# Reading a nanobody interface, side chain by side chain

The target is a stress-response A/B barrel domain-containing protein from Desulfovibrionaceae, and the binder is a 121-residue nanobody. Every structure and binding outcome here comes from computation, with nothing measured at the bench.

Target sequence: MLKHIVWWTLKDEAEGATGAENGRKMLEMLRGLEGRIPSLRSIDVSMEFLGSTTEPCQIILLSTHDDAEGLKAYAEHPEHMKCVEFIKKIVASRKAIDFIV

Starting nanobody: QVQLQESGGGLVQPGGSLRLSCAASGRISDLLIGSWFRQAPGKEREFVATANFSRGYTFYADSVQGRFTVSRDNAKNTVYLQMNSLKPEDTAVYYCAIIVLLLSGEREWYWGQGTQVTVSS

Modelled complex:
């Protein structure tokens, strides 16, 4: 099983909205992928962080896939690409970790 | 560990209704998401509808919006697809795909065997 972790910081303003407003839209778009993409086994998205957090982060995603082929199918899925098109306009930084368990 | 039993398909005239059922049994803590996909002859499988019962929202393919409804009976671990105002282009094998919370605490997908729906005058 492959786990995919991504965390972002957001632009202060973009697309006619604040970072907070854009983050909530992004959160709902990403959560809405669950159940629509078979290779996306599970997805958790949050904008709520504990004070113990050390990385600059405003939104985080954890997804699971069967393997690298499953991650590729998710990454290339048309519904995911719609999310990517919006995310590119509102994101200031992105980091990702992919690992096998 | 988990078994799905699909039912409710068949032959119906255009404008008619069918209700598909997908009953889950086994070591299940909760039924989190119910999704439906379909595959017409010679076409790729396509998404139809999903309901996220834990978060309380739904998505429908444009082609079925306003005609189809996903629901559940939580006591029976059963997901339903209510199909109204059926059209010949709705003819396909329909697959239930559910995401459950197992007693182990893990979330897993399960797929039904497929149910034929035929809309013909």
């Amino acid at each position: 099983m492959l786990k995919h972790i991504v965390w972002w910081t957001l632009k202060d303003e973009a697309e006619g909205a604040t970072g907070a407003e854009n983050g909530r839209k992004m959160l709902e778009m990403l959560r809405g992928l669950e159940g629509r993409i078979p290779s996306l086994r599970s997805i958790d998205v949050s904008m709520e962080f504990l004070g113990s957090t050390t990385e600059p982060c405003q939104i985080i995603l954890l997804s699971t896939h069967d393997d690298a082929e499953g991650l590729k199918a998710y990454a290339e899925h048309p519904e995911h690409m719609k999310c990517v098109e919006f995310i590119k306009k509102i994101v200031a930084s992105r980091k990702a970790i992919d690992f096998i368990v | 560990q988990v078994q799905l039993q699909e039912s409710g398909g068949g032959l119906v005239q255009p404008g008619g209704s069918l209700r598909l059922s997908c009953a889950a049994s086994g070591r299940i803590s909760d039924l989190l998401i119910g999704s439906w996909f379909r595959q017409a002859p010679g076409k790729e499988r396509e998404f139809v509808a999903t309901a996220n019962f834990s978060r309380g929202y739904t998505f429908y393919a444009d082609s079925v919006q306003g005609r189809f409804t996903v629901s559940r009976d939580n006591a029976k671990n059963t997901v339903y697809l209510q199909m109204n105002s059926l059209k010949p282009e709705d003819t396909a094998v329909y697959y239930c795909a559910i995401i459950v919370l197992l007693l182990s605490g893990e979330r897993e997908w399960y797929w039904g065997q497929g149910t034929q729906v035929t809309v013909s005058s």

Residues are numbered sequentially along each chain, without an antibody numbering scheme.

The nanobody sits over a target loop running from Glu34 to Leu40, flanked by helix and strand. From CDR1, Ile33 rests against the target's Glu34, and Ser35 hydrogen-bonds to the backbone of its Gly35. From CDR2, Thr50, Arg55, Tyr57 and Phe59 cover the target's Arg31, Gly32 and Arg36. Framework residues Phe37, Phe47 and Trp111 meet its Arg36 and Pro38. In CDR3, Arg107 forms salt bridges with the target's Glu34 and Asp44, while Trp109 lies along the loop.

Each mutant is built on, and compared with, the best design so far, called the reference. Substitutions are always in the nanobody.

## 1. Thr50Lys + Arg107Gln

Problem: Does Thr50Lys + Arg107Gln lose predicted affinity for the target?

Solution: Yes, a great deal, and no reliable complex emerges. Glutamine cannot replace Arg107's salt bridges to the target's Glu34 and Asp44, while lysine puts a positive charge where Thr50 touches the target's Arg36. Either could be responsible.

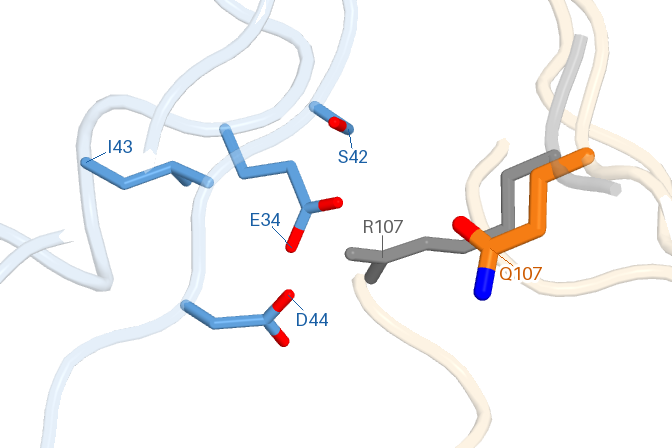
Arg107Gln, overlaid on the reference pose near target Glu34, Ile43 and Asp44, with the old side chain gray, the new one orange and target residues blue. Each close-up shows one of several predicted models, with close polar atoms joined by dashes; the description keeps to bonds found in a majority of the models.

## 2. Phe59Trp + Arg107Lys

Problem: Is Phe59Trp + Arg107Lys predicted to bind less well than the reference?

Solution: No, better binding is predicted. Lys107 keeps both salt bridges and adds a hydrogen bond to the backbone of the target's Ile43. Trp59 covers the target's Gly32 and Arg36, as phenylalanine does. The new bond is a plausible reason, though the substitutions arrive together. Both enter the reference.

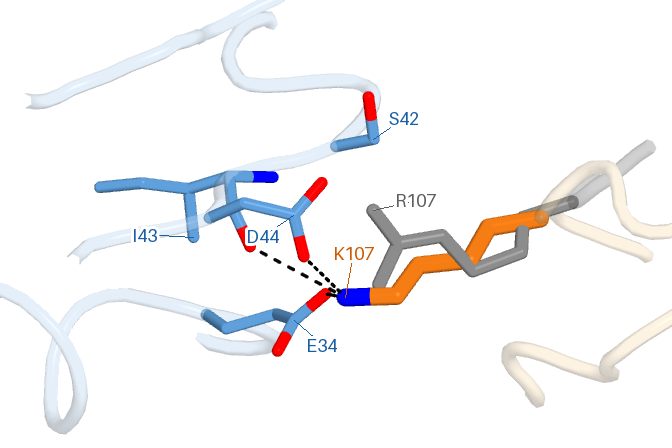
Arg107Lys beside target Glu34, Ile43 and Asp44.

## 3. Tyr57His + Lys107Ser

Problem: Would Tyr57His + Lys107Ser hurt how the nanobody sticks?

Solution: Yes, it is predicted to hurt badly, leaving the binding pose uncertain. Tyr57 only grazes the target's helix in this reference, so suspicion falls on Ser107, which is uncharged and too short to span the target's Glu34 and Asp44.

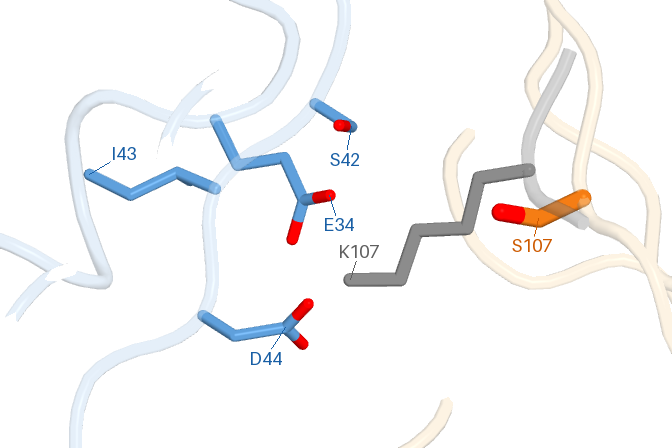
Lys107Ser, overlaid on the reference pose near target Glu34, Ile43 and Asp44.

## 4. Trp109Arg

Problem: True or false: Trp109Arg would boost predicted affinity.

Solution: False; it falls sharply. Trp109 lies against the target's Gly35, Ile37, Pro38 and Arg41, and hydrogen-bonds to that arginine's backbone. Arg109 still touches the target's Arg41 and bonds to the backbone at Pro38 and Leu40, but gives up the other packing. Polar bonds seem a poor trade for a broad ring.

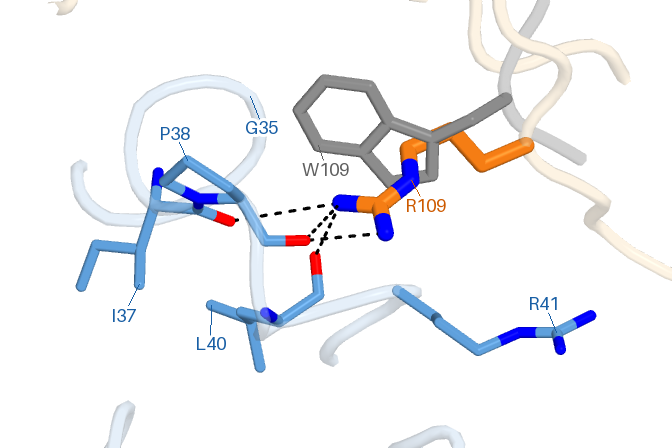
Trp109Arg among target Gly35, Ile37, Pro38, Leu40 and Arg41.

## 5. Thr50Asn

Problem: I'm deciding whether to order Thr50Asn. Is it expected to bind better or worse than the reference?

Solution: Better, by prediction. Thr50 leans on the target's Arg36, whereas Asn50 hydrogen-bonds to the backbone of the target's Glu34. A short, neutral amide appears to suit this exposed main chain. Asn50 is carried forward.

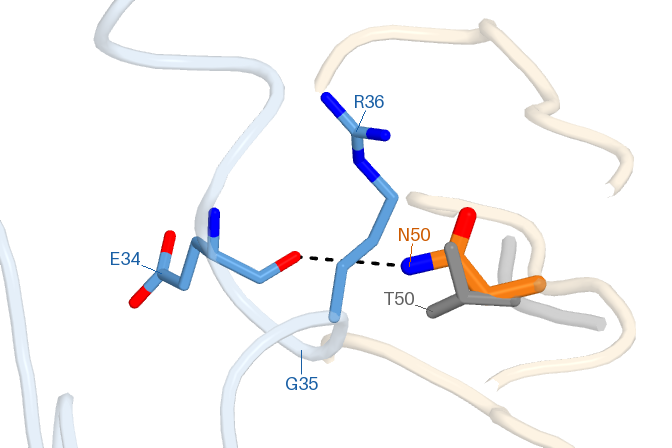
Thr50Asn next to target Glu34, Gly35 and Arg36.

## 6. Asn50Asp + Tyr57Leu

Problem: What would you expect Asn50Asp + Tyr57Leu to do to binding strength?

Solution: Probably weaken it greatly, and the modelled docking is unreliable. Aspartate removes Asn50's hydrogen-bond donor and brings negative charge near the target's Glu34. Leucine cannot make Tyr57's current bond to the backbone of the target's Arg31. The two effects cannot be separated here.

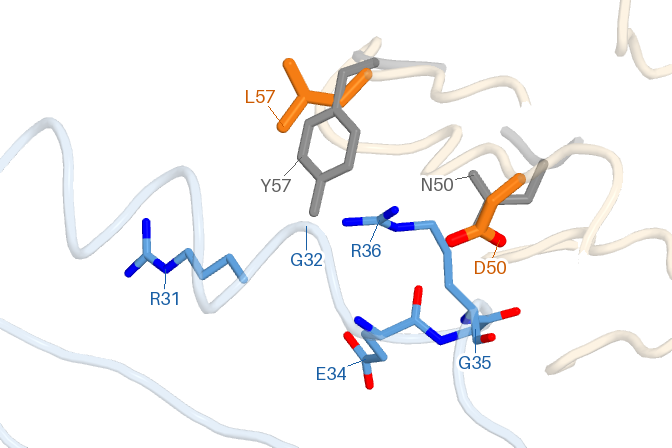
Asn50Asp + Tyr57Leu, overlaid on the reference pose near target Arg31, Gly32, Glu34 and Arg36.

## 7. Arg55Gly + Trp109Ile

Problem: Does Arg55Gly + Trp109Ile lose predicted affinity?

Solution: Yes, heavily, with no convincing pose left. Glycine removes a possible repulsion between Arg55 and the target's Arg31, but also their packing. Isoleucine is hydrophobic, yet lacks Trp109's flat face and ring NH. The lost tryptophan may be enough to explain the drop.

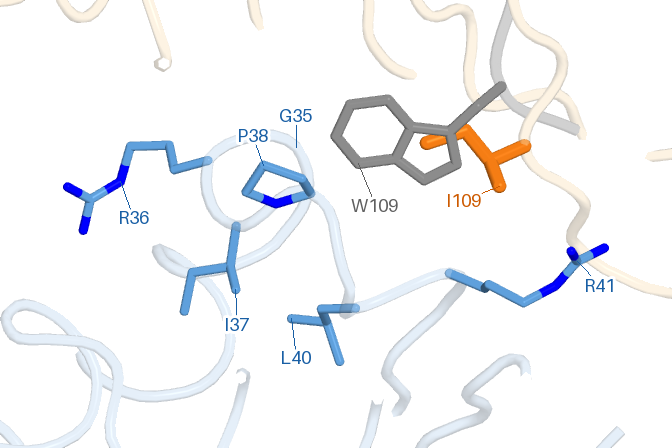
Trp109Ile among target Gly35, Ile37, Pro38 and Arg41.

## 8. Asn52Gln

Problem: Is weaker binding predicted for Asn52Gln?

Solution: No, comparable binding is predicted. In CDR2, Asn52 just brushes the target's Glu34, while the longer glutamine bonds to the target backbone at Arg31 and Glu34. The nanobody's Arg55 gains a salt bridge to that glutamate, but its Ile33 loses touch with the target's Gly35. The added contacts bring no clear benefit, and the reference keeps Asn52.

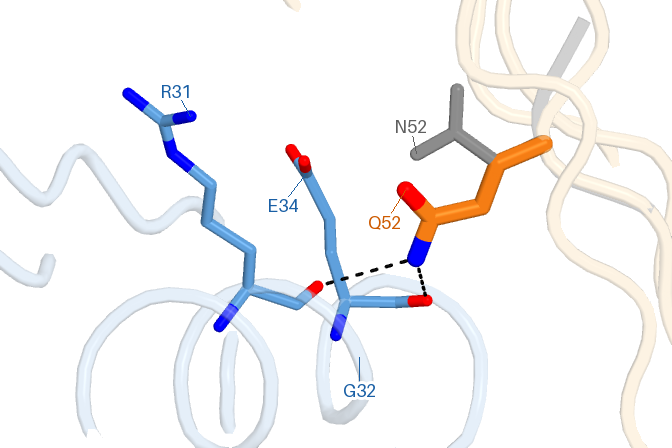
Asn52Gln beside target Arg31, Gly32 and Glu34.

## 9. Ile99Val

Problem: Would Ile99Val hurt the nanobody's grip?

Solution: Yes, it is predicted to. Ile99, in CDR3, lightly touches the target's Glu34 and Gly35. Valine, one carbon shorter, makes no lasting contact. Even this marginal packing may matter, or isoleucine may help support CDR3.

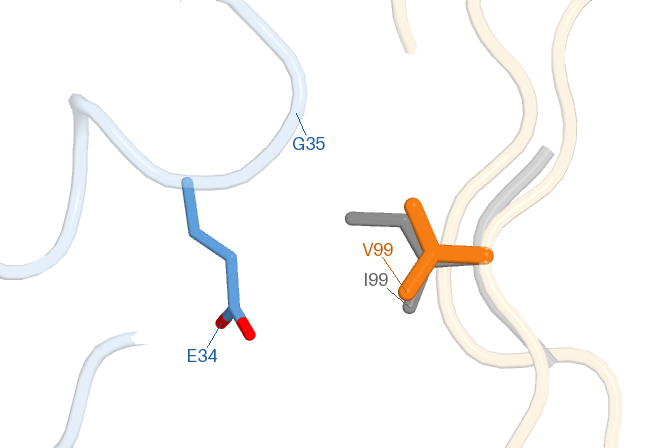
Ile99Val facing target Glu34 and Gly35.

## 10. Trp109Asp

Problem: True or false: Trp109Asp would raise predicted affinity.

Solution: False; it drops steeply. Asp109 forms a salt bridge with the target's Arg41, but loses tryptophan's backbone bond and its coverage of the target's Gly35, Ile37 and Pro38. Matching one charge apparently cannot pay for uncovering a nonpolar patch.

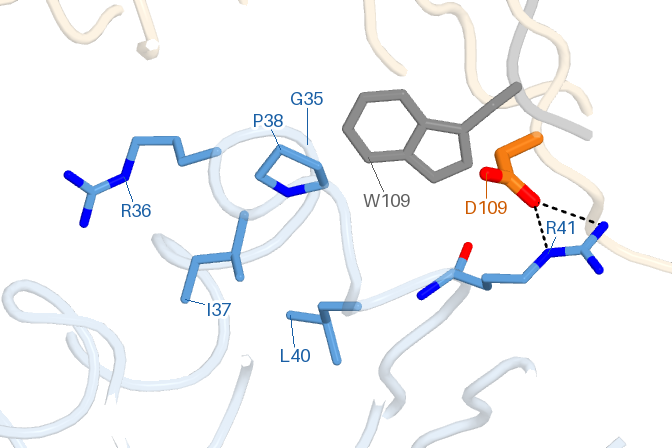
Trp109Asp near target Gly35, Ile37, Pro38 and Arg41.

## 11. Ile33Pro

Problem: Before I order Ile33Pro, is it expected to bind better or worse than the reference?

Solution: Much worse, according to the prediction. Ile33 rests against the target's Glu34 and Gly35, and proline loses both. A new contact between the nanobody's Asn50 and the target's Arg36 does not make up for it. Proline may also distort CDR1.

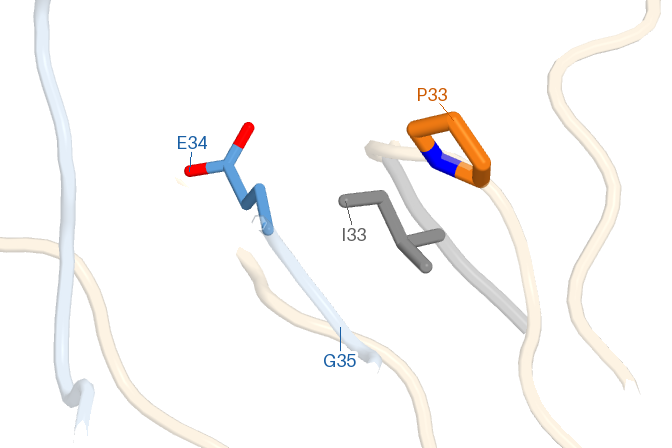
Ile33Pro facing target Glu34 and Gly35.

## 12. Trp109Phe

Problem: What would you expect Trp109Phe to do to binding, if anything?

Solution: It is predicted to weaken it a lot. Phe109 only skims the target's Leu40 and Arg41, losing tryptophan's close packing and backbone bond. As with arginine and aspartate here, the nanobody's Ile33 also slips off the target's Gly35. Aromatic character alone seems insufficient without the indole's size and NH.

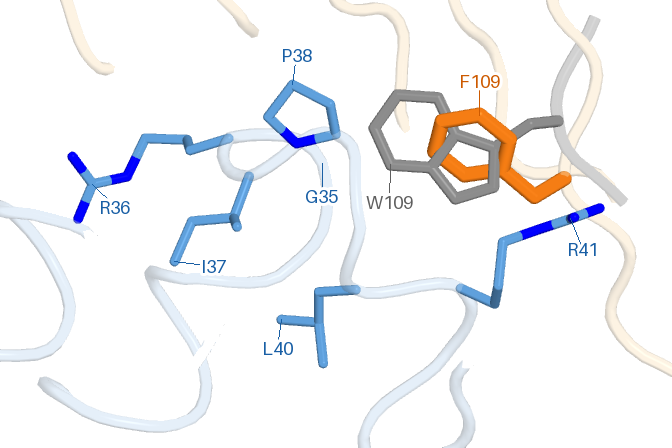
Trp109Phe near target Gly35, Pro38, Leu40 and Arg41.

## 13. Asn50Gln + Arg55Gln

Problem: Is Asn50Gln + Arg55Gln predicted to lose affinity?

Solution: Yes, by a wide margin, and the nanobody cannot be placed with confidence. Gln50 may be too long for Asn50's bond to the target's Glu34 backbone. Gln55 removes the like charge beside the target's Arg31, but may sacrifice packing there. Neither is tested alone.

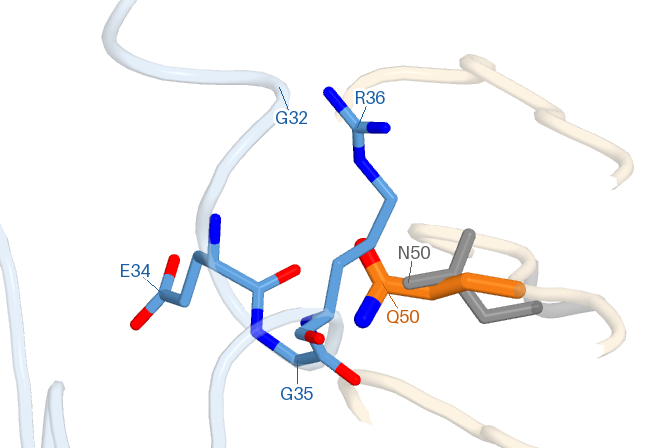
Asn50Gln, overlaid on the reference pose near target Glu34, Gly35 and Arg36.

## 14. Ser35Tyr + Arg55His

Problem: Would Ser35Tyr + Arg55His be expected to bind less well?

Solution: Yes, far weaker binding is predicted, without a dependable pose. The small Ser35 bonds directly to the backbone of the target's Gly35, so tyrosine probably crowds the loop. Histidine also has less reach than Arg55 toward the target's Arg31, which may contribute.

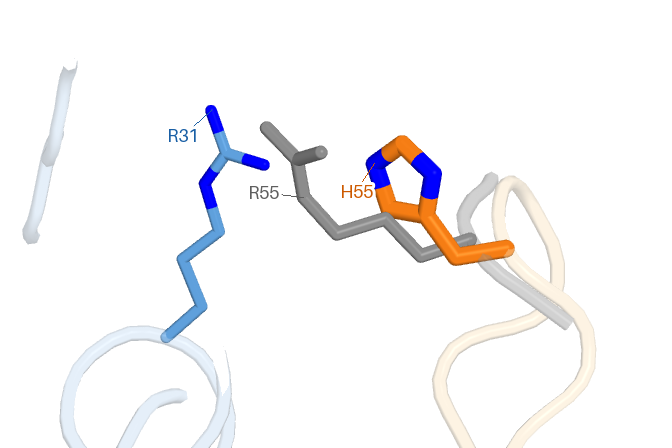
Arg55His, overlaid on the reference pose near target Arg31.

## 15. Tyr57Asp + Trp59Phe

Problem: Would Tyr57Asp + Trp59Phe hurt how the nanobody sticks?

Solution: No, it is predicted to help. Asp57 gives up tyrosine's contacts with the target's Arg31 and Gly32. Phe59, the original residue, still covers the target's Gly32 and Arg36 but loses tryptophan's bond to the Gly32 backbone. Meanwhile, the nanobody's Trp109 gains a bond to the backbone of the target's Leu40.

These contacts do not readily explain the gain, though aspartate might favor the nearby target arginines from a distance. Both substitutions enter the reference.

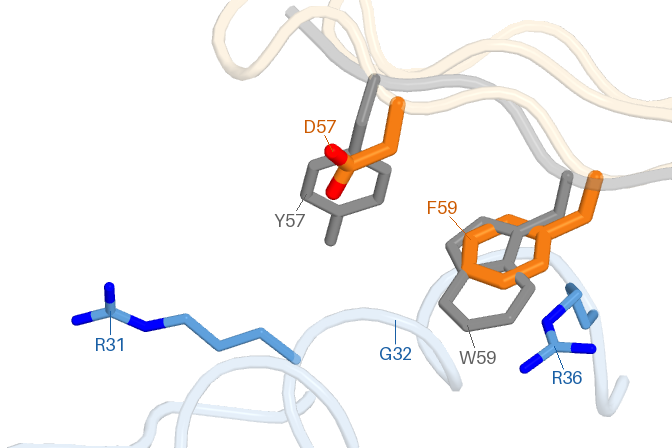
Tyr57Asp + Trp59Phe near target Arg31, Gly32 and Arg36.

## 16. Asn50Ala + Ile99Ala

Problem: True or false: Asn50Ala + Ile99Ala would boost predicted affinity.

Solution: False; it goes far down. Asn50 and Ile99 touch the target loop only lightly in this reference. Ala50 still grazes the target's Gly35, while Ala99 falls short. Elsewhere, the nanobody's Ile33 leaves that glycine, and its Lys107 loses the target's Ile43 and Asp44. The trimmed side chains may therefore help position their neighbors.

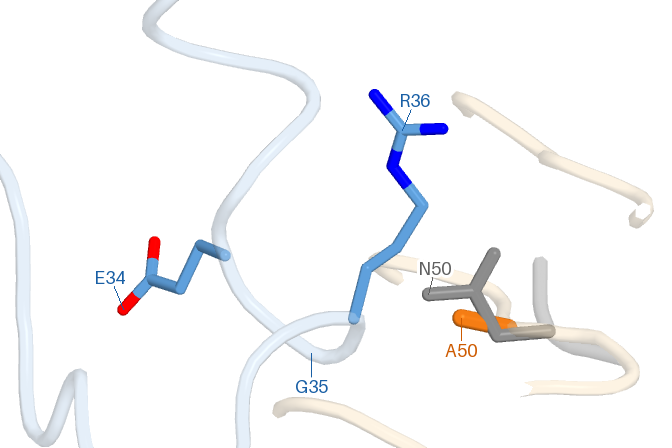
Asn50Ala next to target Glu34, Gly35 and Arg36.

## 17. Asn52Gly + Ile99Arg

Problem: I'm weighing an order of Asn52Gly + Ile99Arg. Is it expected to bind better or worse?

Solution: Far worse in the prediction, which finds no trustworthy pose. Both original residues sit lightly against the target's Glu34. Arginine could in principle pair with it, but may be too bulky at position 99, and glycine may loosen CDR2. The cause stays open.

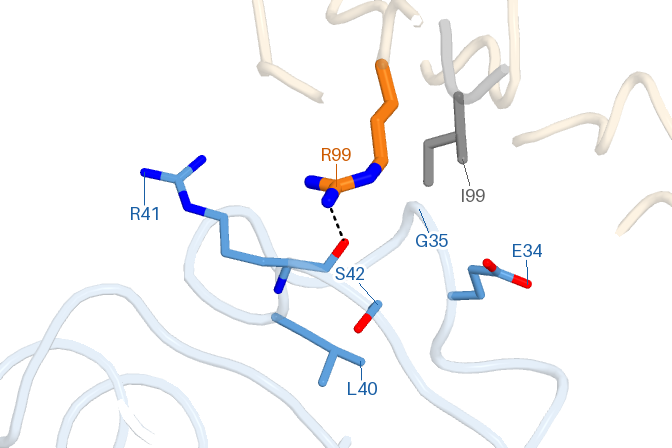
Ile99Arg, shown with target Glu34, Gly35, Leu40 and Arg41.

## The resulting design

The best design is mutant 15, which differs from the start by Thr50Asn + Tyr57Asp + Arg107Lys. It is predicted to bind far better than the starting nanobody, with a confidently modelled interface.

Final sequence: QVQLQESGGGLVQPGGSLRLSCAASGRISDLLIGSWFRQAPGKEREFVANANFSRGDTFYADSVQGRFTVSRDNAKNTVYLQMNSLKPEDTAVYYCAIIVLLLSGEKEWYWGQGTQVTVSS

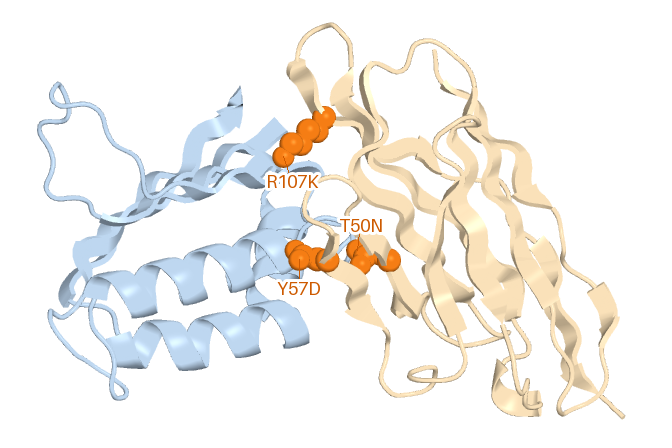
The final complex, with the target pale blue, the nanobody pale orange and side chains that differ from the start as orange spheres.

## What this target wants

The predictions favor close packing along the target's loop, together with hydrogen bonds to its backbone. Tryptophan at nanobody position 109 supplies both, and every replacement tried fares much worse. Position 107 appears to want a long, positive side chain between the target's Glu34 and Asp44. The best design uses lysine, though 107 never changes alone.

Near the target's Glu34 and Gly35, the predictions favor isoleucine at nanobody positions 33 and 99 and asparagine at 50. Ser35 and Arg55 are sensible to keep, although the evidence comes only from paired substitutions. Aromatics at 37, 47, 59 and 111 cover the target's Arg36 and Pro38, but only 59 is varied. There is some freedom at 52, which accepts glutamine, and at 57, which accepts aspartate alongside Phe59.

The predictions argue against neutralizing 107, shrinking the isoleucines, adding bulk against the loop, or trading broad packing for a salt bridge.